Interviewer: The target is the IPT/TIG domain of calmodulin-binding transcription activator homolog 1 from Caenorhabditis elegans: EMTPSSSSLKGGQKMLVVGGYYRKGHEYKISFGRGRMMPAVLIHAGVLSCVIPPSAKPEVVQIRVFCNGQAISTASEFTYE

The starting nanobody, numbered sequentially, is: EVQLVESGGGLVQAGDSLRLSCTASGRTISNLATAWFRQAPGKEREFVSVILWRYGYTDYADSVRGRFSISADSAKNTVYLQMNSLKPEDTAVYYCAVKTNLKIVVYSSPRQYDHWGQGTQVTVSS

Co-folded model of the target and the binder:
Amino acid sequence: EMTPSSSSLKGGQKMLVVGGYYRKGHEYKISFGRGRMMPAVLIHAGVLSCVIPPSAKPEVVQIRVFCNGQAISTASEFTYE
Amino acid sequence: EVQLVESGGGLVQAGDSLRLSCTASGRTISNLATAWFRQAPGKEREFVSVILWRYGYTDYADSVRGRFSISADSAKNTVYLQMNSLKPEDTAVYYCAVKTNLKIVVYSSPRQYDHWGQGTQVTVSS
């Protein structure tokens, strides 16, 4: 049984993205759907951390990781509840 | 199937220390996100602390930062919460929880966790 990735509409919780290959000295951001880009902190070679932005409504969005402005991941689903 | 057993709760006085243990079976803790939550009477479960052992990552709620410390012993498949300088406000049932899918982790949310222990009572008197 899988627990889906989700957060309340208020945002503000920390989110970790685990399993990628991330390098020091690069600028990482995480998009939450269209137009919500959040800075991401490299906390481990395989882990990024960011703060979840708020949403005006319950929705399912796609999360993507960007490195130096360029998308480096496929999309993952994230649910605002 | 993951099973979690908490231990180490009790009645103590303000300023005392306690160490809680959470022993897992069924899976190793090295590939899990393991967290402590607590629930005081009439309140919702609140995040206390998390460890992602494989990545050396820990975090704490602001209310316990600097007083509580989370650690793990992978050989014993056990996560510990060292609670120092306890206050009456720390009185709660403390629960251990694990999240088995680590791709996206919102560790402060109780809904994110797949398996929970039965809880251990901590009572801090004035």

Designer: All structures and outcomes here are computed predictions, with nothing measured in a lab.

Interviewer: Take the binder edits K103→G and Q112→H, in CDR3. Is binding stronger or weaker?

Designer: K103 pairs backbones with target V18, while Q112 hydrogen-bonds to target P4 and S6. Predicted binding is stronger, making this the working design. G103 keeps the pairing, and H112 bonds to the same partners while resting against target S5. That packing may help, but neither edit is isolated.

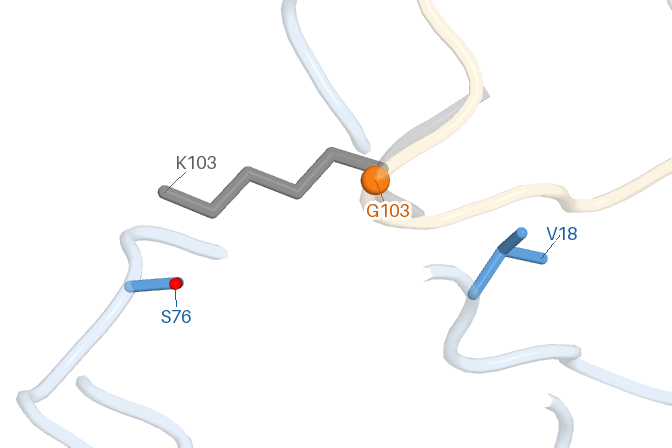
K103→G near target V18 and S76, with the old side chain gray, the new one orange and target residues blue. Each close-up shows one of several predicted models, with close polar atoms joined by dashes; the text counts only contacts that most of the models share.

Interviewer: How do L52→Q in CDR2, plus V105→K and V106→I in CDR3, change binding?

Designer: L52 touches target L16, V105 pairs with that residue's backbone, and V106 meets target Q13, M15 and I52. The edits sharply erode predicted binding. No reliable pose emerges, perhaps because glutamine and lysine suit the greasy surface around target L16 poorly.

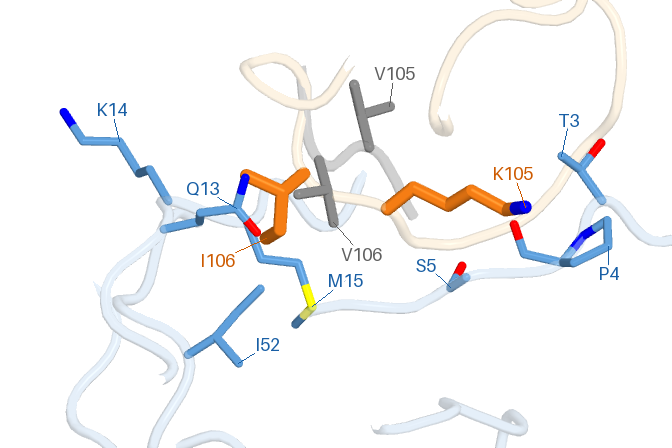
V106→I and V105→K overlaid on the earlier pose, near target Q13, M15 and I52.

Interviewer: With N101→R, Y107→P and S109→D in CDR3, is the binder tighter or looser?

Designer: N101 grazes the target's N-terminus, Y107 lies against target K14 and L16, and S109 brushes target Q13. It is predicted tighter, and all three edits carry forward. P107 retains target L16, D109 skims target S6, R101 has no stable partner, and binder Y55 loses target H44. These contacts don't explain the gain.

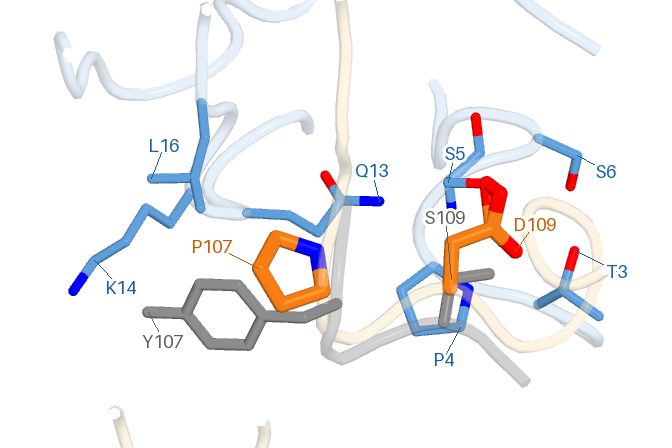
Y107→P and S109→D near target S6, Q13, K14 and L16.

Interviewer: Stronger or weaker with D59→N in CDR2, plus G103→L and V105→Y?

Designer: D59 forms a salt bridge with target K14, while G103 and V105 pair backbones with target V18 and L16. Much weaker, by prediction. Both pairings survive and L103 reaches target M2, but the bridge disappears and binder V106 loses target I52. Lost charge and added bulk are both plausible causes.

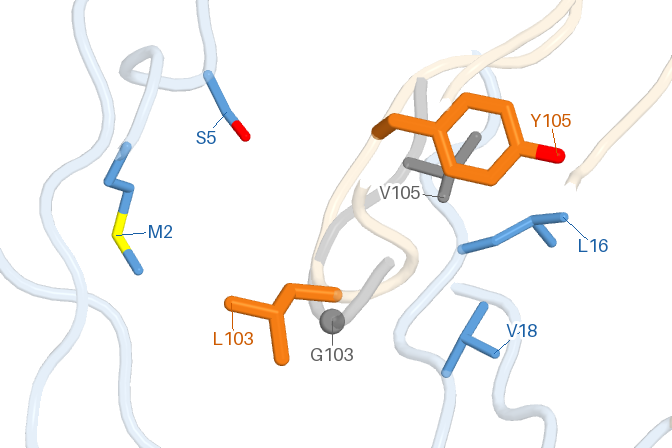
V105→Y and G103→L near target M2, L16 and V18.

Interviewer: What do P107→Y, P110→V and H112→Q do to binding?

Designer: P107 touches target L16, H112 touches target S5, and P110 has no lasting contact. Predicted binding stays about level, so the working design stands. Y107 regains target K14, Q112 only grazes the target, and V110 remains free. Two edits restore starting residues, suggesting that neither P107 nor H112 is essential.

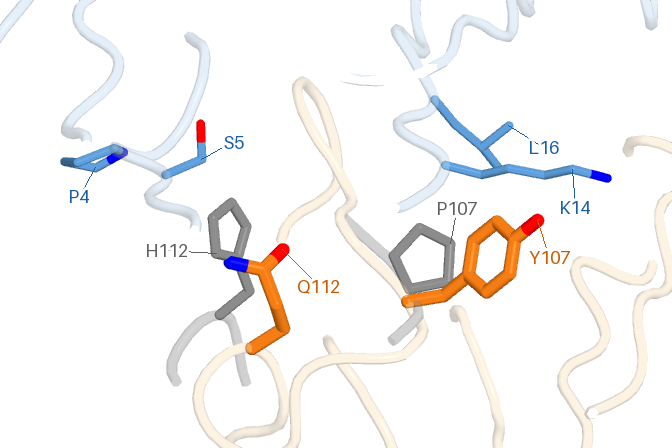
H112→Q and P107→Y near target P4, S5, K14 and L16.

Interviewer: Tighter or looser with Y55→G in CDR2, plus V105→P and D109→K?

Designer: Y55 covers target V18, G19, G46 and V47, V105 bonds to and lies against target L16, and D109 brushes target S6. Far looser in the prediction, with no dependable pose. Glycine removes the aromatic cover, and proline lacks the amide hydrogen used in strand pairing, so either could be responsible.

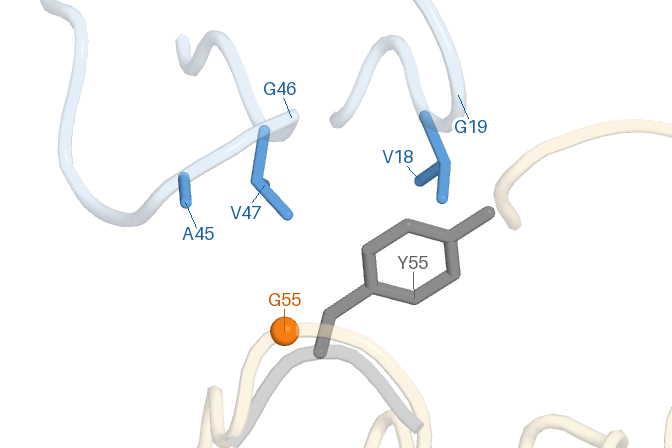
Y55→G overlaid on the earlier pose, near target V18, G19, G46 and V47.

Interviewer: Which word fits L102→V, D109→H and R111→N in CDR3, stronger or weaker?

Designer: L102 rests on target V18, D109 skims target S6, and R111 forms a salt bridge with target E81. Weaker is the prediction. V102 loses its contact, while H109 and N111 only graze the target. Shorter reach at 102 and the missing charge at 111 may both contribute.

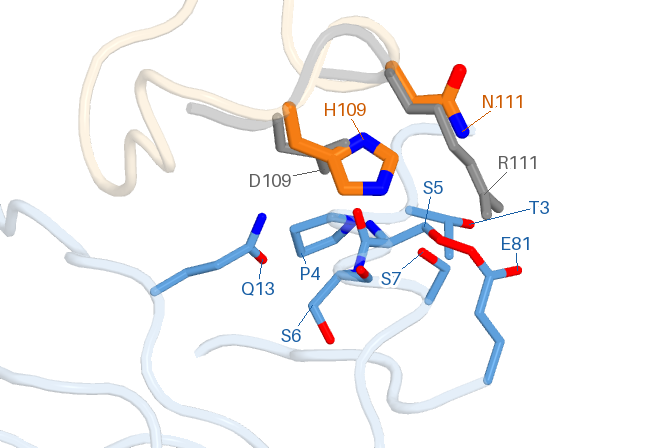
D109→H and R111→N near target S6, S7, Q13 and E81.

Interviewer: Briefly, how do W53→A and G56→E in CDR2, with H112→T, affect binding?

Designer: W53 has no stable partner, G56 makes a backbone hydrogen bond to target H44, and H112 touches target S5. They boost predicted binding, and this becomes the working design. None of the new residues holds a steady contact, but binder Y55 regains target H44. Perhaps CDR2 settles better, though the contacts leave the cause open.

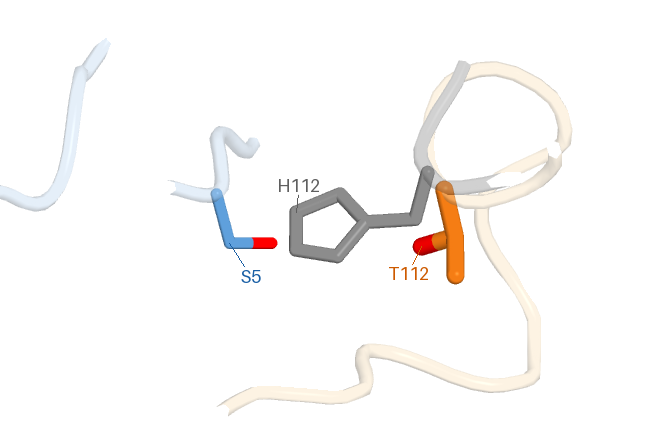
H112→T near target S5.

Interviewer: Against that working design, are Y55→G, Y57→I and V106→L tighter or looser?

Designer: Y55 covers target V18, H44, G46 and V47; Y57 meets target L16 and I43; V106 meets target Q13, M15 and I52. Much looser, as modelled. G55 loses contact, I57 shifts toward target H44 and V47, and L106 toward target S5, S6 and F78. The rearranged packing probably cannot replace two aromatic rings.

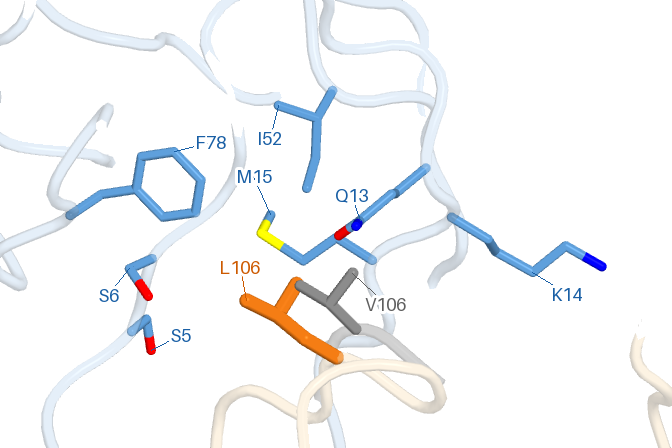
V106→L near target S5, Q13, M15, I52 and F78.

Interviewer: Is binding stronger or weaker with Y55→E, R101→W and V105→K?

Designer: Y55 covers the patch around target V47, R101 grazes target T3, and V105 lies along target L16. Predicted binding is far weaker, and no convincing complex forms. Burying charges against these nonpolar surfaces is a likely cost.

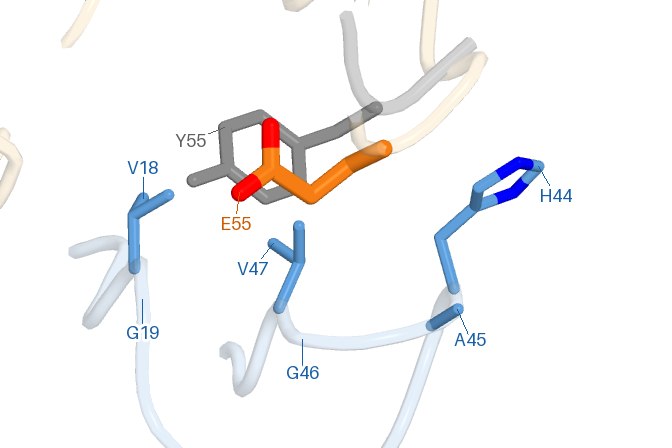
Y55→E near target V18, H44, G46 and V47.

Interviewer: How does binding respond to L52→T, V105→I and V106→D?

Designer: L52 touches target L16 and V18, V105 pairs with target L16, and V106 nestles against target Q13, M15 and I52. Predicted binding drops steeply, leaving the pose uncertain. Aspartate beside methionine and isoleucine is a natural suspect, though the other edits may contribute.

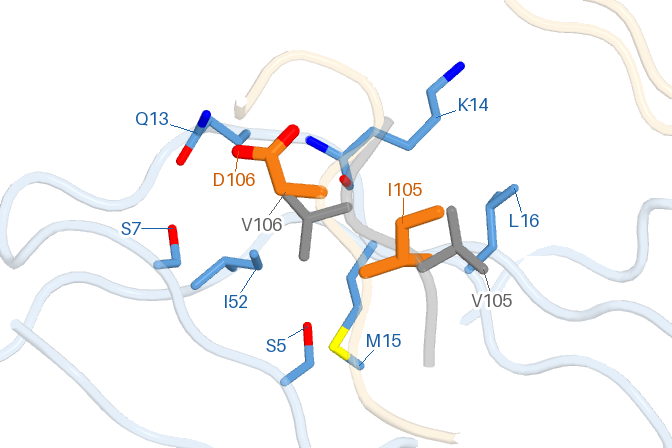
V105→I and V106→D overlaid on the earlier pose, near target M15, L16 and I52.

Interviewer: Tighter or looser with T28→S and S30→R in CDR1, plus T58→I in CDR2?

Designer: None of the old residues steadily touches the target. Neither; predicted affinity roughly matches the working design, which stays. The replacements make no lasting contact either, which probably explains the indifference.

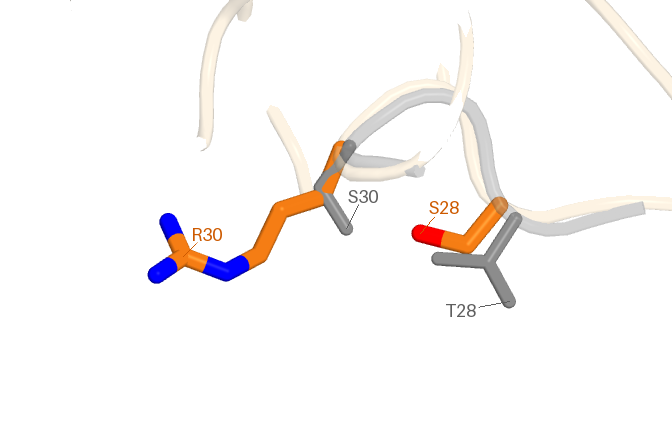
T28→S and S30→R, with no target residue close enough to draw.

Interviewer: Stronger or weaker with L52→N, D59→N and L102→I?

Designer: L52 touches target L16 and V18, D59 bridges to target K14, and L102 meets target V18 while its backbone bonds to target T3. The prediction is much weaker, without a trustworthy pose. The asparagines remove nonpolar surface and a charge together, which may matter more than reshaping residue 102.

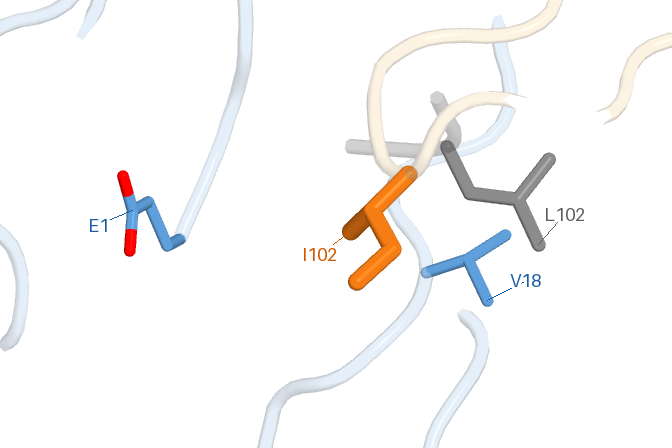
L102→I near target E1 and V18.

Interviewer: What is the effect of Y55→F, D59→E and V105→K?

Designer: Y55 covers the target's V47 patch, D59 bridges to target K14, and V105 lies along target L16. They severely erode computed binding. F55 keeps the patch and E59 the bridge. K105 keeps the backbone bond but loses the packing, while binder L102 and V106 slip off target V18 and M15, respectively. That points toward the lysine without isolating it.

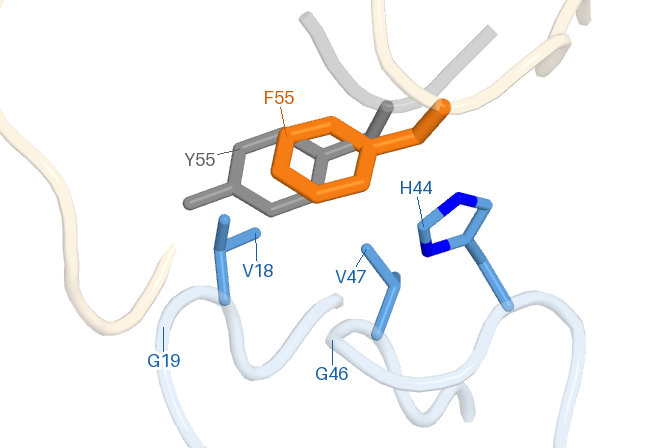
Y55→F near target V18, H44, G46 and V47.

Interviewer: Is a design with L52→R, Y57→L and I104→K tighter or looser?

Designer: L52 and Y57 share target L16, while I104 in CDR3 sits against target S5 and M15. It is expected to be far looser, and no clear pose emerges. Two positive charges probably fit poorly where hydrocarbon side chains meet the target.

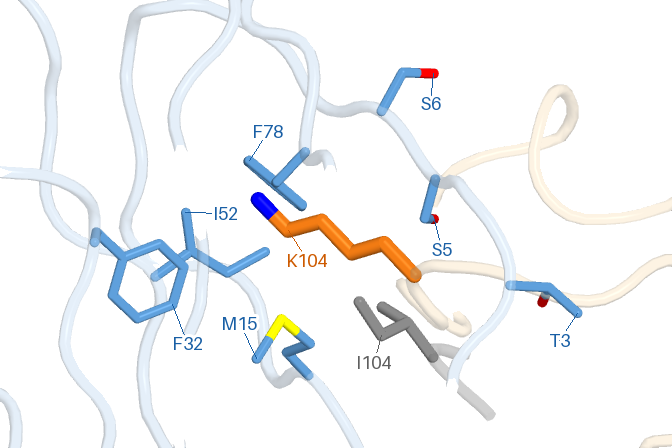
I104→K overlaid on the earlier pose, near target S5, M15, I52 and F78.

Interviewer: For L52→N, Y55→R and R111→K, stronger or weaker?

Designer: L52 touches target L16 and V18, Y55 covers the target's V47 patch, and R111 bridges to target E81. Much weaker, as predicted. K111 keeps the bridge, and R55 touches target V18 and V47 and hydrogen-bonds to target H44 and A45, but N52 merely grazes target V18. Polar bonds apparently don't repay the lost packing.

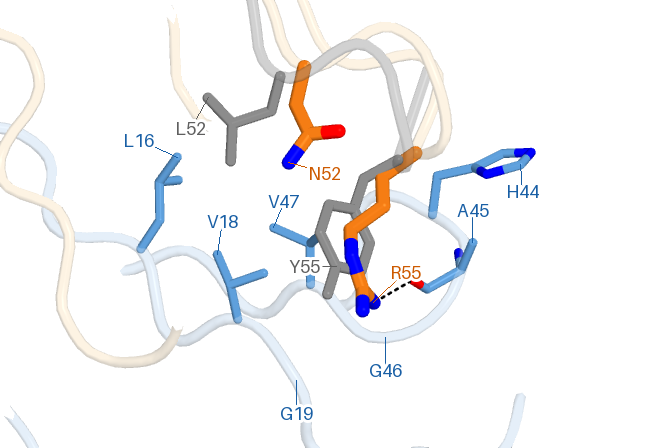
Y55→R and L52→N near target L16, V18, H44, A45 and V47.

Interviewer: How do L102→Q and D109→A change binding?

Designer: L102 contacts target T3 and V18, while D109 skims target S6, S7 and Q13. They leave predicted binding about as it is, and the working design stays. Q102 lies against target V18 and G19, and A109 brushes target S6. Glutamine may be long enough to stand in for leucine here.

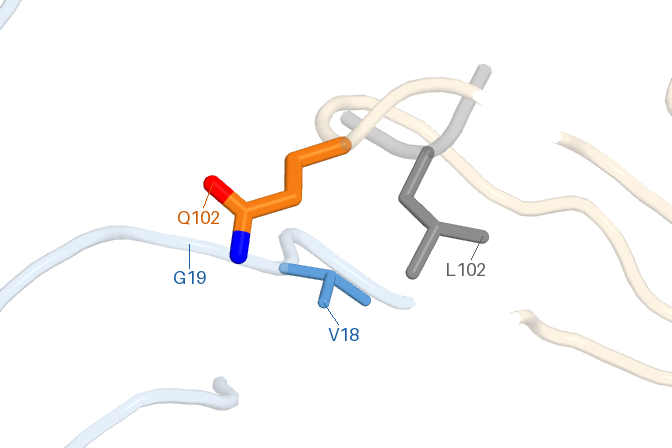
L102→Q near target V18 and G19.

Interviewer: Tighter or looser with R101→Y, I104→H and S108→Y?

Designer: R101 grazes target T3, I104 touches target S5 and M15, and S108 hydrogen-bonds to target Q13. Looser, by prediction. H104 keeps its partners, reaches target I63 and hydrogen-bonds to target S5 and S76. However, neither tyrosine finds a stable contact, and binder V105 loses its packing against target L16. Those losses may outweigh the gains.

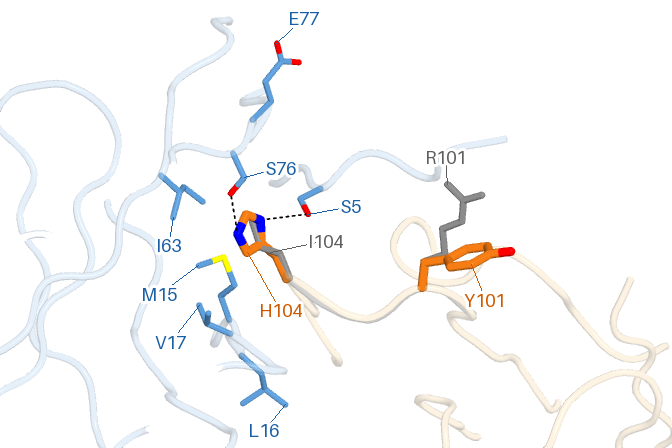
I104→H and R101→Y near target S5, M15, I63 and S76.

Interviewer: Which design comes out best overall?

Designer: The one carrying W53→A, G56→E, N101→R, K103→G, Y107→P, S109→D and Q112→T. It is predicted to bind far better than the start, with a confidently modelled interface: EVQLVESGGGLVQAGDSLRLSCTASGRTISNLATAWFRQAPGKEREFVSVILARYEYTDYADSVRGRFSISADSAKNTVYLQMNSLKPEDTAVYYCAVKTRLGIVVPSDPRTYDHWGQGTQVTVSS

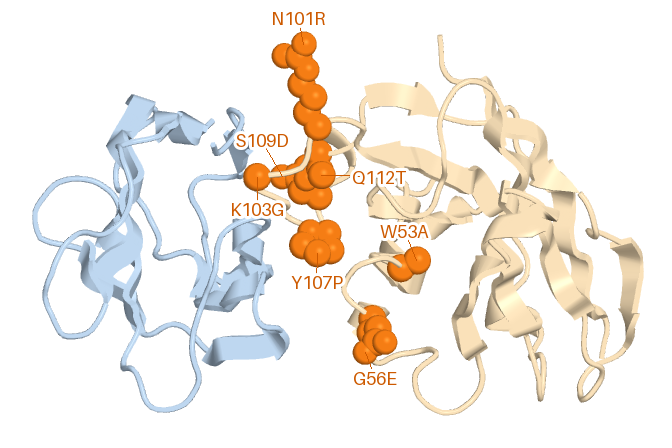
The final complex, with the target pale blue, the binder pale orange and side chains that differ from the start as orange spheres.

Interviewer: So what does this target want from a binder?

Designer: The predictions favor a CDR3 whose backbone, at G103 and V105, pairs with target V18 and L16, with nonpolar I104, V105 and V106 covering target M15 and L16. In CDR2, they favor leucine at 52 and tyrosines at 55 and 57 over target L16, V18, I43 and V47. Around that core, binder D59 and R111 complement the charges of target K14 and E81, and small, polar S108 bonds to target Q13.

Binder positions 107, 109 and 112 appear more tolerant, and 102 accepts leucine or glutamine. The predictions disfavor polar or charged residues in the core, proline at 105, glycine at 55 and removing either salt bridge. Because the edits come in groups, each single-position preference remains an inference.